A patch of exposed hydrophobic side chains, bordered by loops rich in aspartate and glutamate, sets a binder two tasks: cover the nonpolar surface closely, and accommodate the negative charges around it. This site belongs to a DUF1934 domain-containing protein from Eubacteriales, and the binder is a nanobody. All structures and changes in binding described here are computed from modelled interfaces, and none is measured.

Target sequence: MTKDVIISLTGFQFMQEDGEPEPVAVVTGGQYYFKNGTHYLIYDELVEGFSGSTHNIIKFRPDRLQVHKKGLINVEMIFEEGKKTSASYMTPLGVIDMGLAATGFSLEEEENRIQFHVEYSLSVDQAYSADCRIDLEIRSKEEGNFRLDEGIEKKTEE

Starting nanobody: QVQLVESGGGLVQTGDSLRLSCAASGRTSSIQVMGWFRQAPGKERELVAAIRLLGGNIYYADFAKGRFTISRDNAKNMLYLRMSSLKPEDTAVYYCAASRNFLLFVAGGGGPYWGQGTQVTVSS

Predicted structure:
Amino acid sequence: MTKDVIISLTGFQFMQEDGEPEPVAVVTGGQYYFKNGTHYLIYDELVEGFSGSTHNIIKFRPDRLQVHKKGLINVEMIFEEGKKTSASYMTPLGVIDMGLAATGFSLEEEENRIQFHVEYSLSVDQAYSADCRIDLEIRSKEEGNFRLDEGIEKKTEE
Amino acid sequence: QVQLVESGGGLVQTGDSLRLSCAASGRTSSIQVMGWFRQAPGKERELVAAIRLLGGNIYYADFAKGRFTISRDNAKNMLYLRMSSLKPEDTAVYYCAASRNFLLFVAGGGGPYWGQGTQVTVSS
């Protein structure tokens, strides 16, 4: 995995009341590190319609996800299998108190691609609850571009 | 399903006031947040103001502070935007937006329920 990466992050909230989940997807560039069994992602995000940005630091391993946001959104979310954790999700529209109970993790690693999935139960203000899923894909940016160019050249020469 | 229908747009002069209305229908009891967005030709859609239905927290974009007021009539399922001291820069299509999921609304840049929009034109 290169230091410069393309990040695809999709959040799903599964509600059984009214219709299908409405996913939120982010595709952006960022920085990747791996140290002492922990994967690190650093990226900035903008939300359409809102002024300002949010700086993200994501740390993950096979059994844990930590999401730290600072800026427009301020929160620290910790997902650990078999544990309930809490977070105060601070937004321009107010604070949401969240309970997080991770129920499943999946990590698949390849040389230039990582896929990470977390299933969890979400409670909001001790009243609302839902089943949720986070899907994260990381791809090498420089290696992907280099491999694309080489693949095109090899096919053309053949 | 939630349906949103905006009204109250029109042509006004600089300095005028205008009140936009948004009628919400369908399954409205589960809505957590509503807001107003605007989009001028060739520009990205931007937040004007939003209100969290539980607790009544209100957000205004910087350009709207002191000039615009968002309010809600829960009994009528109506959202309002009172705009005063209007400027030509306020010319845009104004959209009502709502979500059953506050986090989705904030993370997704509004929605997922959108009205068709109402045109506001402010002449110099």

Residues are numbered sequentially along each chain, without an antibody numbering scheme. In the starting model, CDR3 lays F102, L103, F105 and V106 across the target's Y89, T91, L93, I96 and M98. The binder's R27 and R100 form salt bridges with target D18, and its R52 with target D125. This design is the first baseline, and a variant takes over only by scoring above it.

Round 1 makes G109→K in CDR3, where the glycine only grazes the target's V47, E48 and F50. The variant is predicted to bind worse and is set aside. It cannot be placed reliably on the target, so no contacts explain why a positive charge near target E48 fails to help.

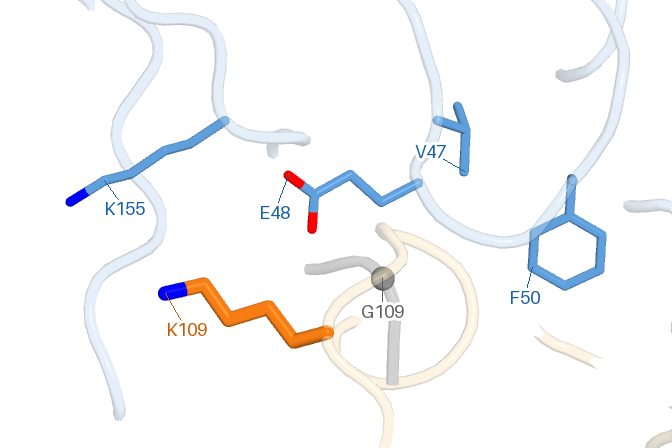
G109→K beside target V47, E48, F50 and K155, with the old side chain in gray, the new one in orange and target residues in blue. Only one of the repeated predictions is pictured each time, with dashes for its possible hydrogen bonds; the description keeps to bonds found in a majority of the models.

Round 2 tests the neighbouring CDR3 glycine, which lightly touches target V47, with G108→M. The modelled interaction gets weaker, and the baseline stands. No dependable binding geometry emerges. Methionine adds bulk and restricts the backbone, either of which might disturb the loop.

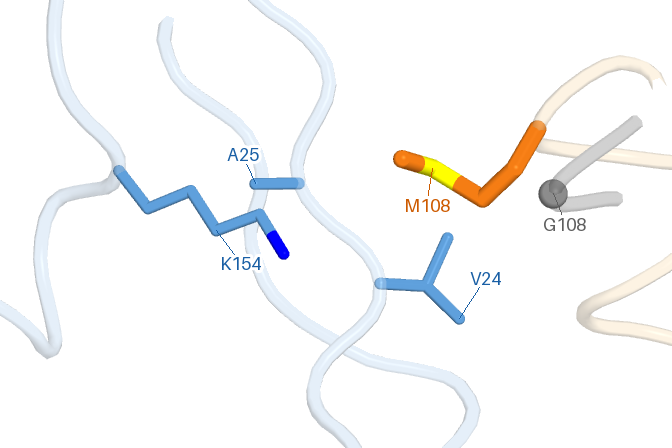
G108→M with target V24, A25 and K154.

Round 3 pairs N57→I in CDR2 with L103→E in CDR3. N57 brushes the target's L93 and G94, while L103 rests against its Y89, I96 and M98. Predicted binding is far weaker, and both mutations are dropped. The variant's placement is uncertain. Pushing a carboxylate into a hydrophobic patch is a likely cost, since it must give up water with no countercharge waiting, but the two mutations cannot be judged apart.

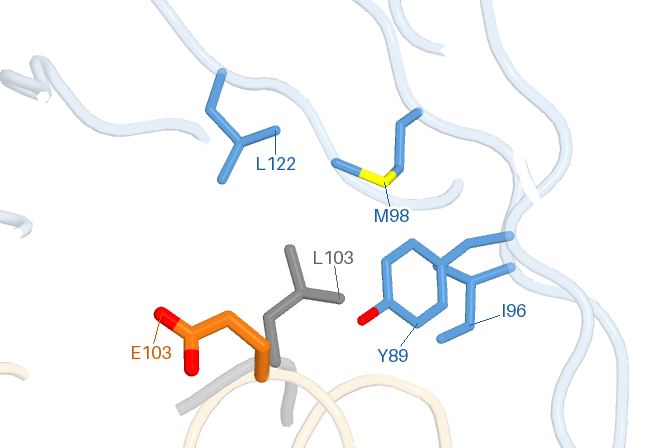
L103→E with target Y89, I96, M98 and L122.

Round 4 changes two CDR3 residues, F102→L and L104→Y. F102 lies against target L93 and I96, and L104 makes marginal contact with target V24. The pair scores above the starting design and becomes the baseline. L102 keeps both partners, while Y104 only skims the target's Q13, E22 and T156. The nanobody also shifts, bringing its N57 against target L93. A smaller side chain at 102 may let the interface settle differently, though neither mutation can be credited alone.

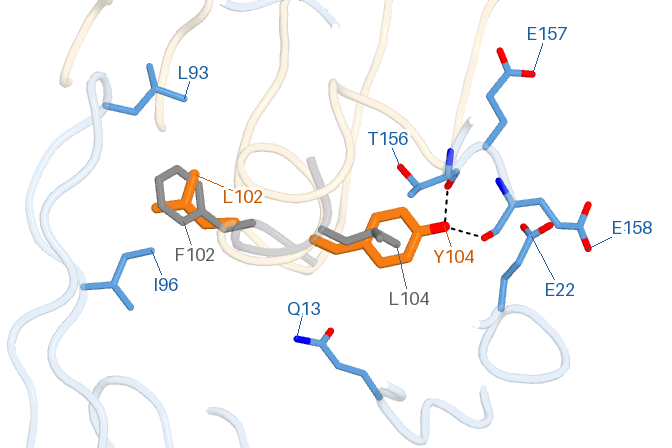
F102→L and L104→Y with target Q13, E22, L93, I96 and T156.

Round 5 combines R52→H in CDR2 with A107→P in CDR3. R52 makes a hydrogen bond to the backbone of target V95 and a salt bridge with target D125; A107 just reaches target V47. Predicted affinity is much lower, so the baseline is kept. The model finds no convincing arrangement for this complex. A shorter, mostly neutral histidine would probably lose the arginine's bonds, and proline could distort CDR3, so either may be responsible.

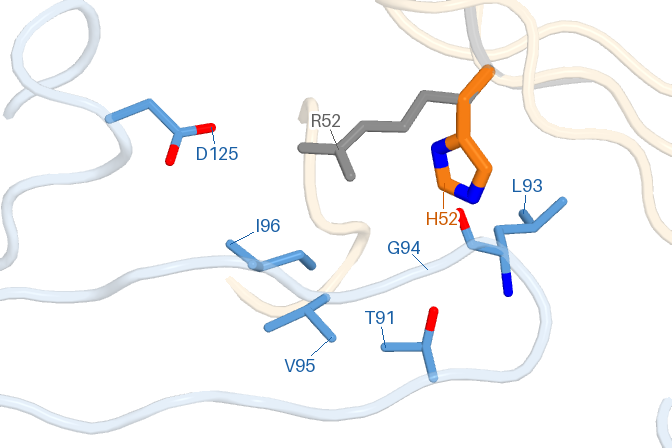
R52→H, with the variant laid onto the baseline's pose, near target L93, G94, V95 and D125.

Round 6 replaces two arginines, with R27→H in CDR1 and R100→N in CDR3. In the current baseline R27 has no consistent partner, while R100 still forms its salt bridge with target D18. Predicted binding is essentially unchanged, and neither mutation is adopted. H27 and N100 both graze target D18, and N100 also grazes target M15. The lost salt bridge seems to be worth little, perhaps because water competes well for charges on a loop.

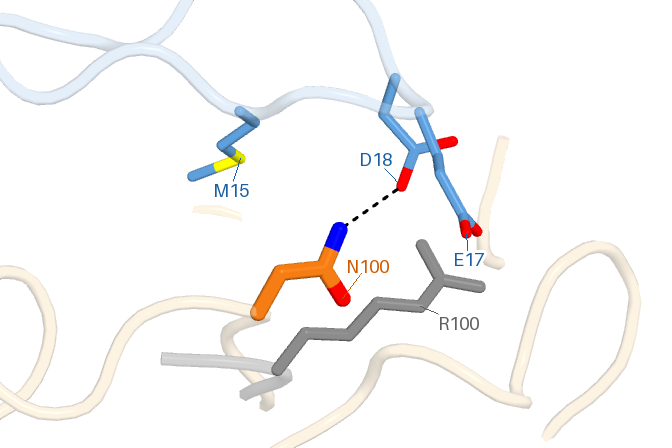
R100→N with target M15, E17 and D18.

Round 7 returns to G109→K, now alongside L102 and Y104. Here the glycine lightly touches target V47 and E48. The variant scores about level with the baseline, which stays. K109 makes only faint contact with target E48, while the binder's Y104 settles against target P21 and its A107 against target V24. Set beside round 1, this suggests that the lysine's cost depends on the rest of the loop, with no predicted benefit in either setting.

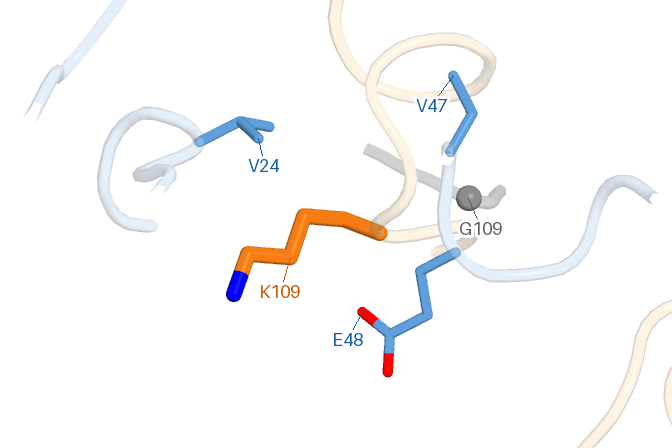
G109→K with target V24, V47 and E48.

Round 8 introduces F105→Y and P112→I, both in CDR3. F105 leans on target L93, and P112 has a glancing contact with target E157. The variant is predicted to bind far worse and is discarded. Its contacts cannot be assigned with confidence. The added hydroxyl may be costly in nonpolar surroundings, or losing the proline may loosen the loop; this round cannot distinguish the two.

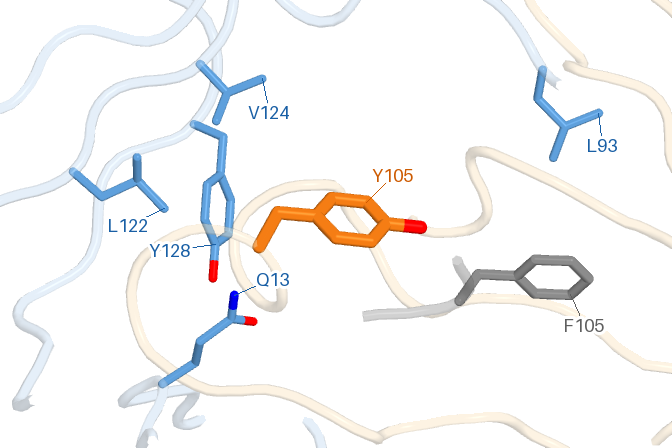
F105→Y, with the variant superimposed on the baseline's pose, among target Q13, L93, L122, V124 and Y128.

Round 9 makes Y104→N in CDR3, removing a ring that only skims target Q13, E22 and T156. The modelled interaction is about as strong as before, and tyrosine stays. N104 has slight contact with target F12 and F14. The ring appears dispensable here, which hints that the gain in round 4 does not rely on tyrosine specifically.

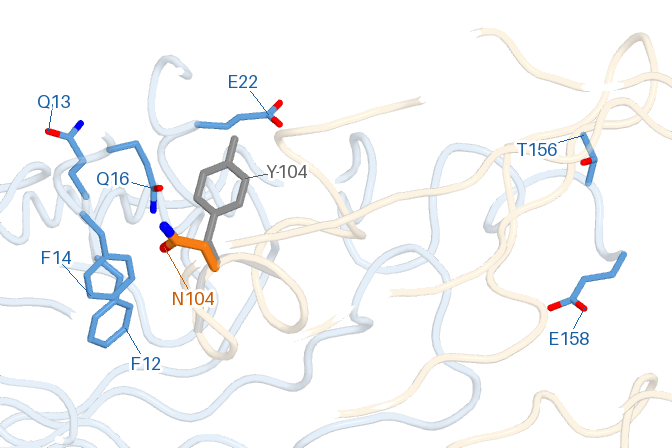
Y104→N with target F12, Q13, F14, E22 and T156.

Round 10 tries R100→K at the CDR3 position that pairs with target D18. Predicted affinity holds steady, and arginine is retained. K100 preserves the salt bridge and also lies against target E17. With arginine, lysine and the asparagine of round 6 all giving similar results, this position looks tolerant.

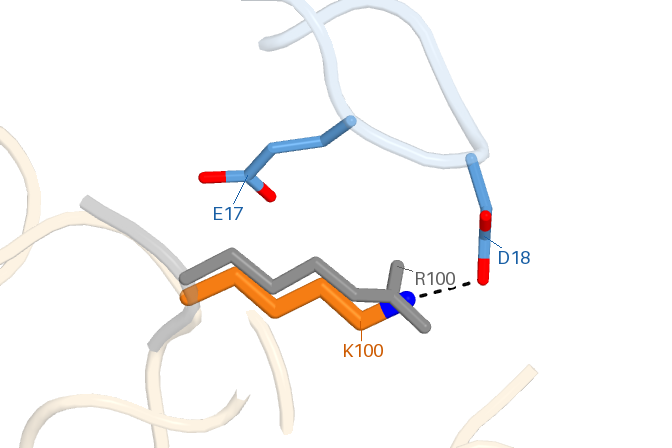
R100→K with target E17 and D18.

Round 11 makes Y113→W at the end of CDR3, where the tyrosine rests against target D18 and hydrogen-bonds to it. The variant scores roughly the same as the baseline and is not carried forward. W113 scarcely reaches D18, and the binder's R100 switches its salt bridge from target D18 to E17. Neighbouring carboxylates may offer interchangeable partners, making any single contact with this loop less important.

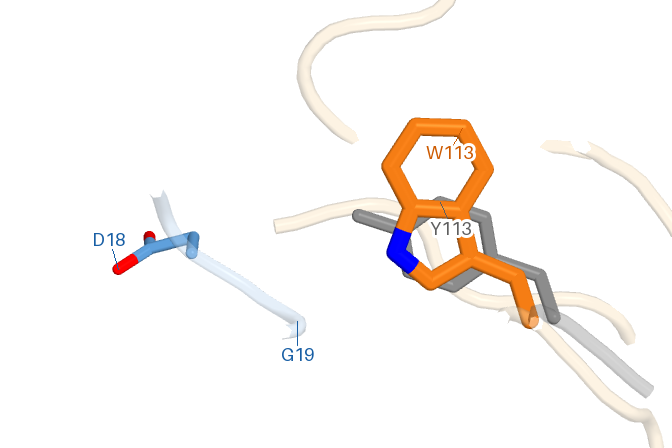
Y113→W with target D18 and G19.

Round 12 enlarges a CDR3 side chain with V106→F. The valine sits against target T91. Predicted binding is stronger, and the mutation joins L102 and Y104 in the baseline. F106 keeps T91 and also reaches the target's F50, I73, P92 and L93. Elsewhere, binder F105 gains contact with target F50, while binder L47 loses its packing against target G49. The ring probably fills a largely nonpolar space between several target loops that valine is too short to span.

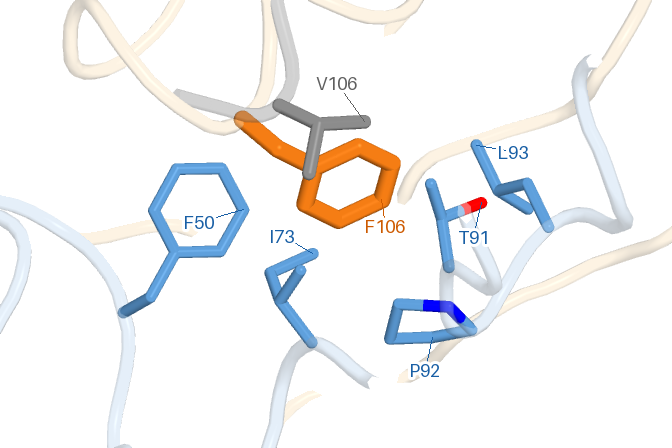
V106→F with target F50, I73, T91, P92 and L93.

Round 13 tests N57→R in CDR2. The asparagine now lies against target L93 and makes a hydrogen bond to its backbone. The variant scores far below the baseline, so N57 stays. No trustworthy pose results, but a plausible reading is that a long, charged arginine cannot reproduce the close fit of a small amide beside a hydrophobic residue. The isoleucine of round 3 is compatible with that reading, although it comes with a second mutation.

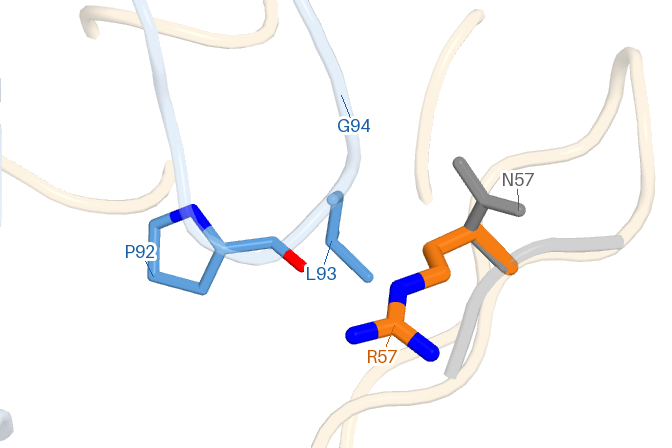
N57→R, with the variant placed on the baseline's pose, beside target P92, L93 and G94.

Round 14 makes F106→L in CDR3, replacing the ring that contacts target F50, I73, T91, P92 and L93. The modelled interaction gets weaker, and phenylalanine is kept. The nanobody adopts a different pose, with L106 against target T91 and I96. Since valine and leucine both score below phenylalanine, hydrophobicity alone seems insufficient, and the ring's reach and flat shape probably matter.

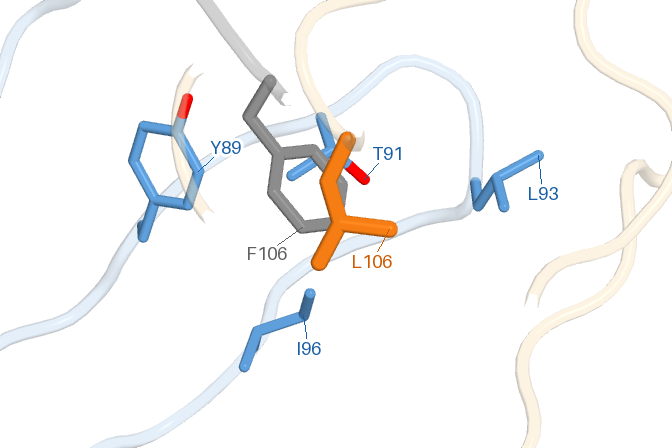
F106→L, with the previous binder laid onto the new pose, near target Y89, T91, L93 and I96.

Round 15 exchanges isomers with L103→I in CDR3. The leucine nestles against target F14, Y89, I96 and M98. The variant is predicted to bind better and becomes the baseline. I103 touches the same residues, so the contacts do not explain the gain. Branching closer to the backbone may improve the fit or steady the loop.

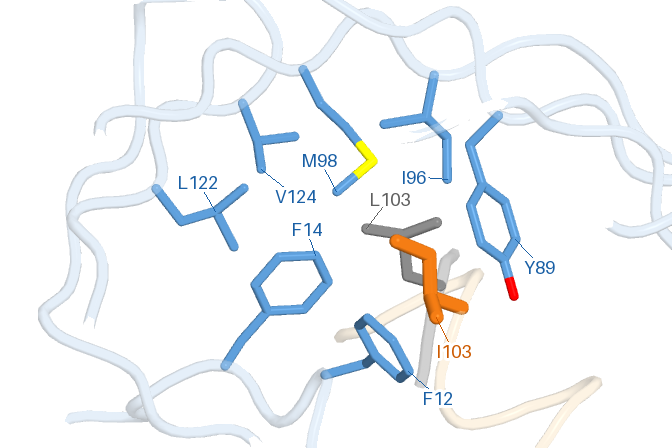
L103→I with target F14, Y89, I96, M98 and neighbouring residues.

This baseline is the best design overall, carrying F102→L, L103→I, L104→Y and V106→F. It is predicted to bind far better than the starting nanobody, with moderate confidence in the modelled interface.

Final nanobody: QVQLVESGGGLVQTGDSLRLSCAASGRTSSIQVMGWFRQAPGKERELVAAIRLLGGNIYYADFAKGRFTISRDNAKNMLYLRMSSLKPEDTAVYYCAASRNLIYFFAGGGGPYWGQGTQVTVSS

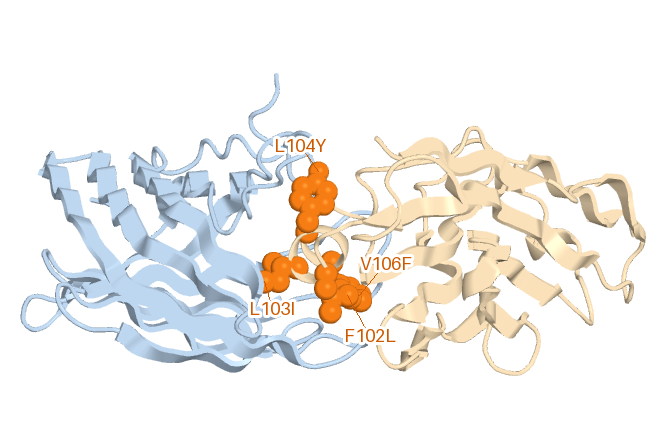
The whole final complex, with the target in pale blue, the nanobody in pale orange and the side chains that differ from the start as orange spheres.

For this target, the predictions favor a closely fitted hydrophobic CDR3. The clearest preferences are phenylalanine at binder position 106, spanning the target's F50, I73 and T91 to L93, and isoleucine at 103, against its F14, Y89, I96 and M98. Binder L102 and F105 complete this surface, although their support comes only from paired mutations. In CDR2, the predictions favor a small amide at 57 that can bond to the backbone of target L93, and keeping R52 is the cautious choice. Binder Y59 covers target P92 and L93, and framework residues F37, R45 and L47 hold the target's G49 and F50, but none of these is tested.

The acidic border appears less demanding: the changes tried at binder positions 27, 100 and 113 leave predicted binding about the same, as does asparagine at 104. The predictions argue against arginine at 57, smaller aliphatic residues at 106 and methionine at 108, and they show no benefit from lysine at 109. Three pairs are also best avoided, with the blame within each unresolved: isoleucine at 57 with glutamate at 103, histidine at 52 with proline at 107, and tyrosine at 105 with isoleucine at 112.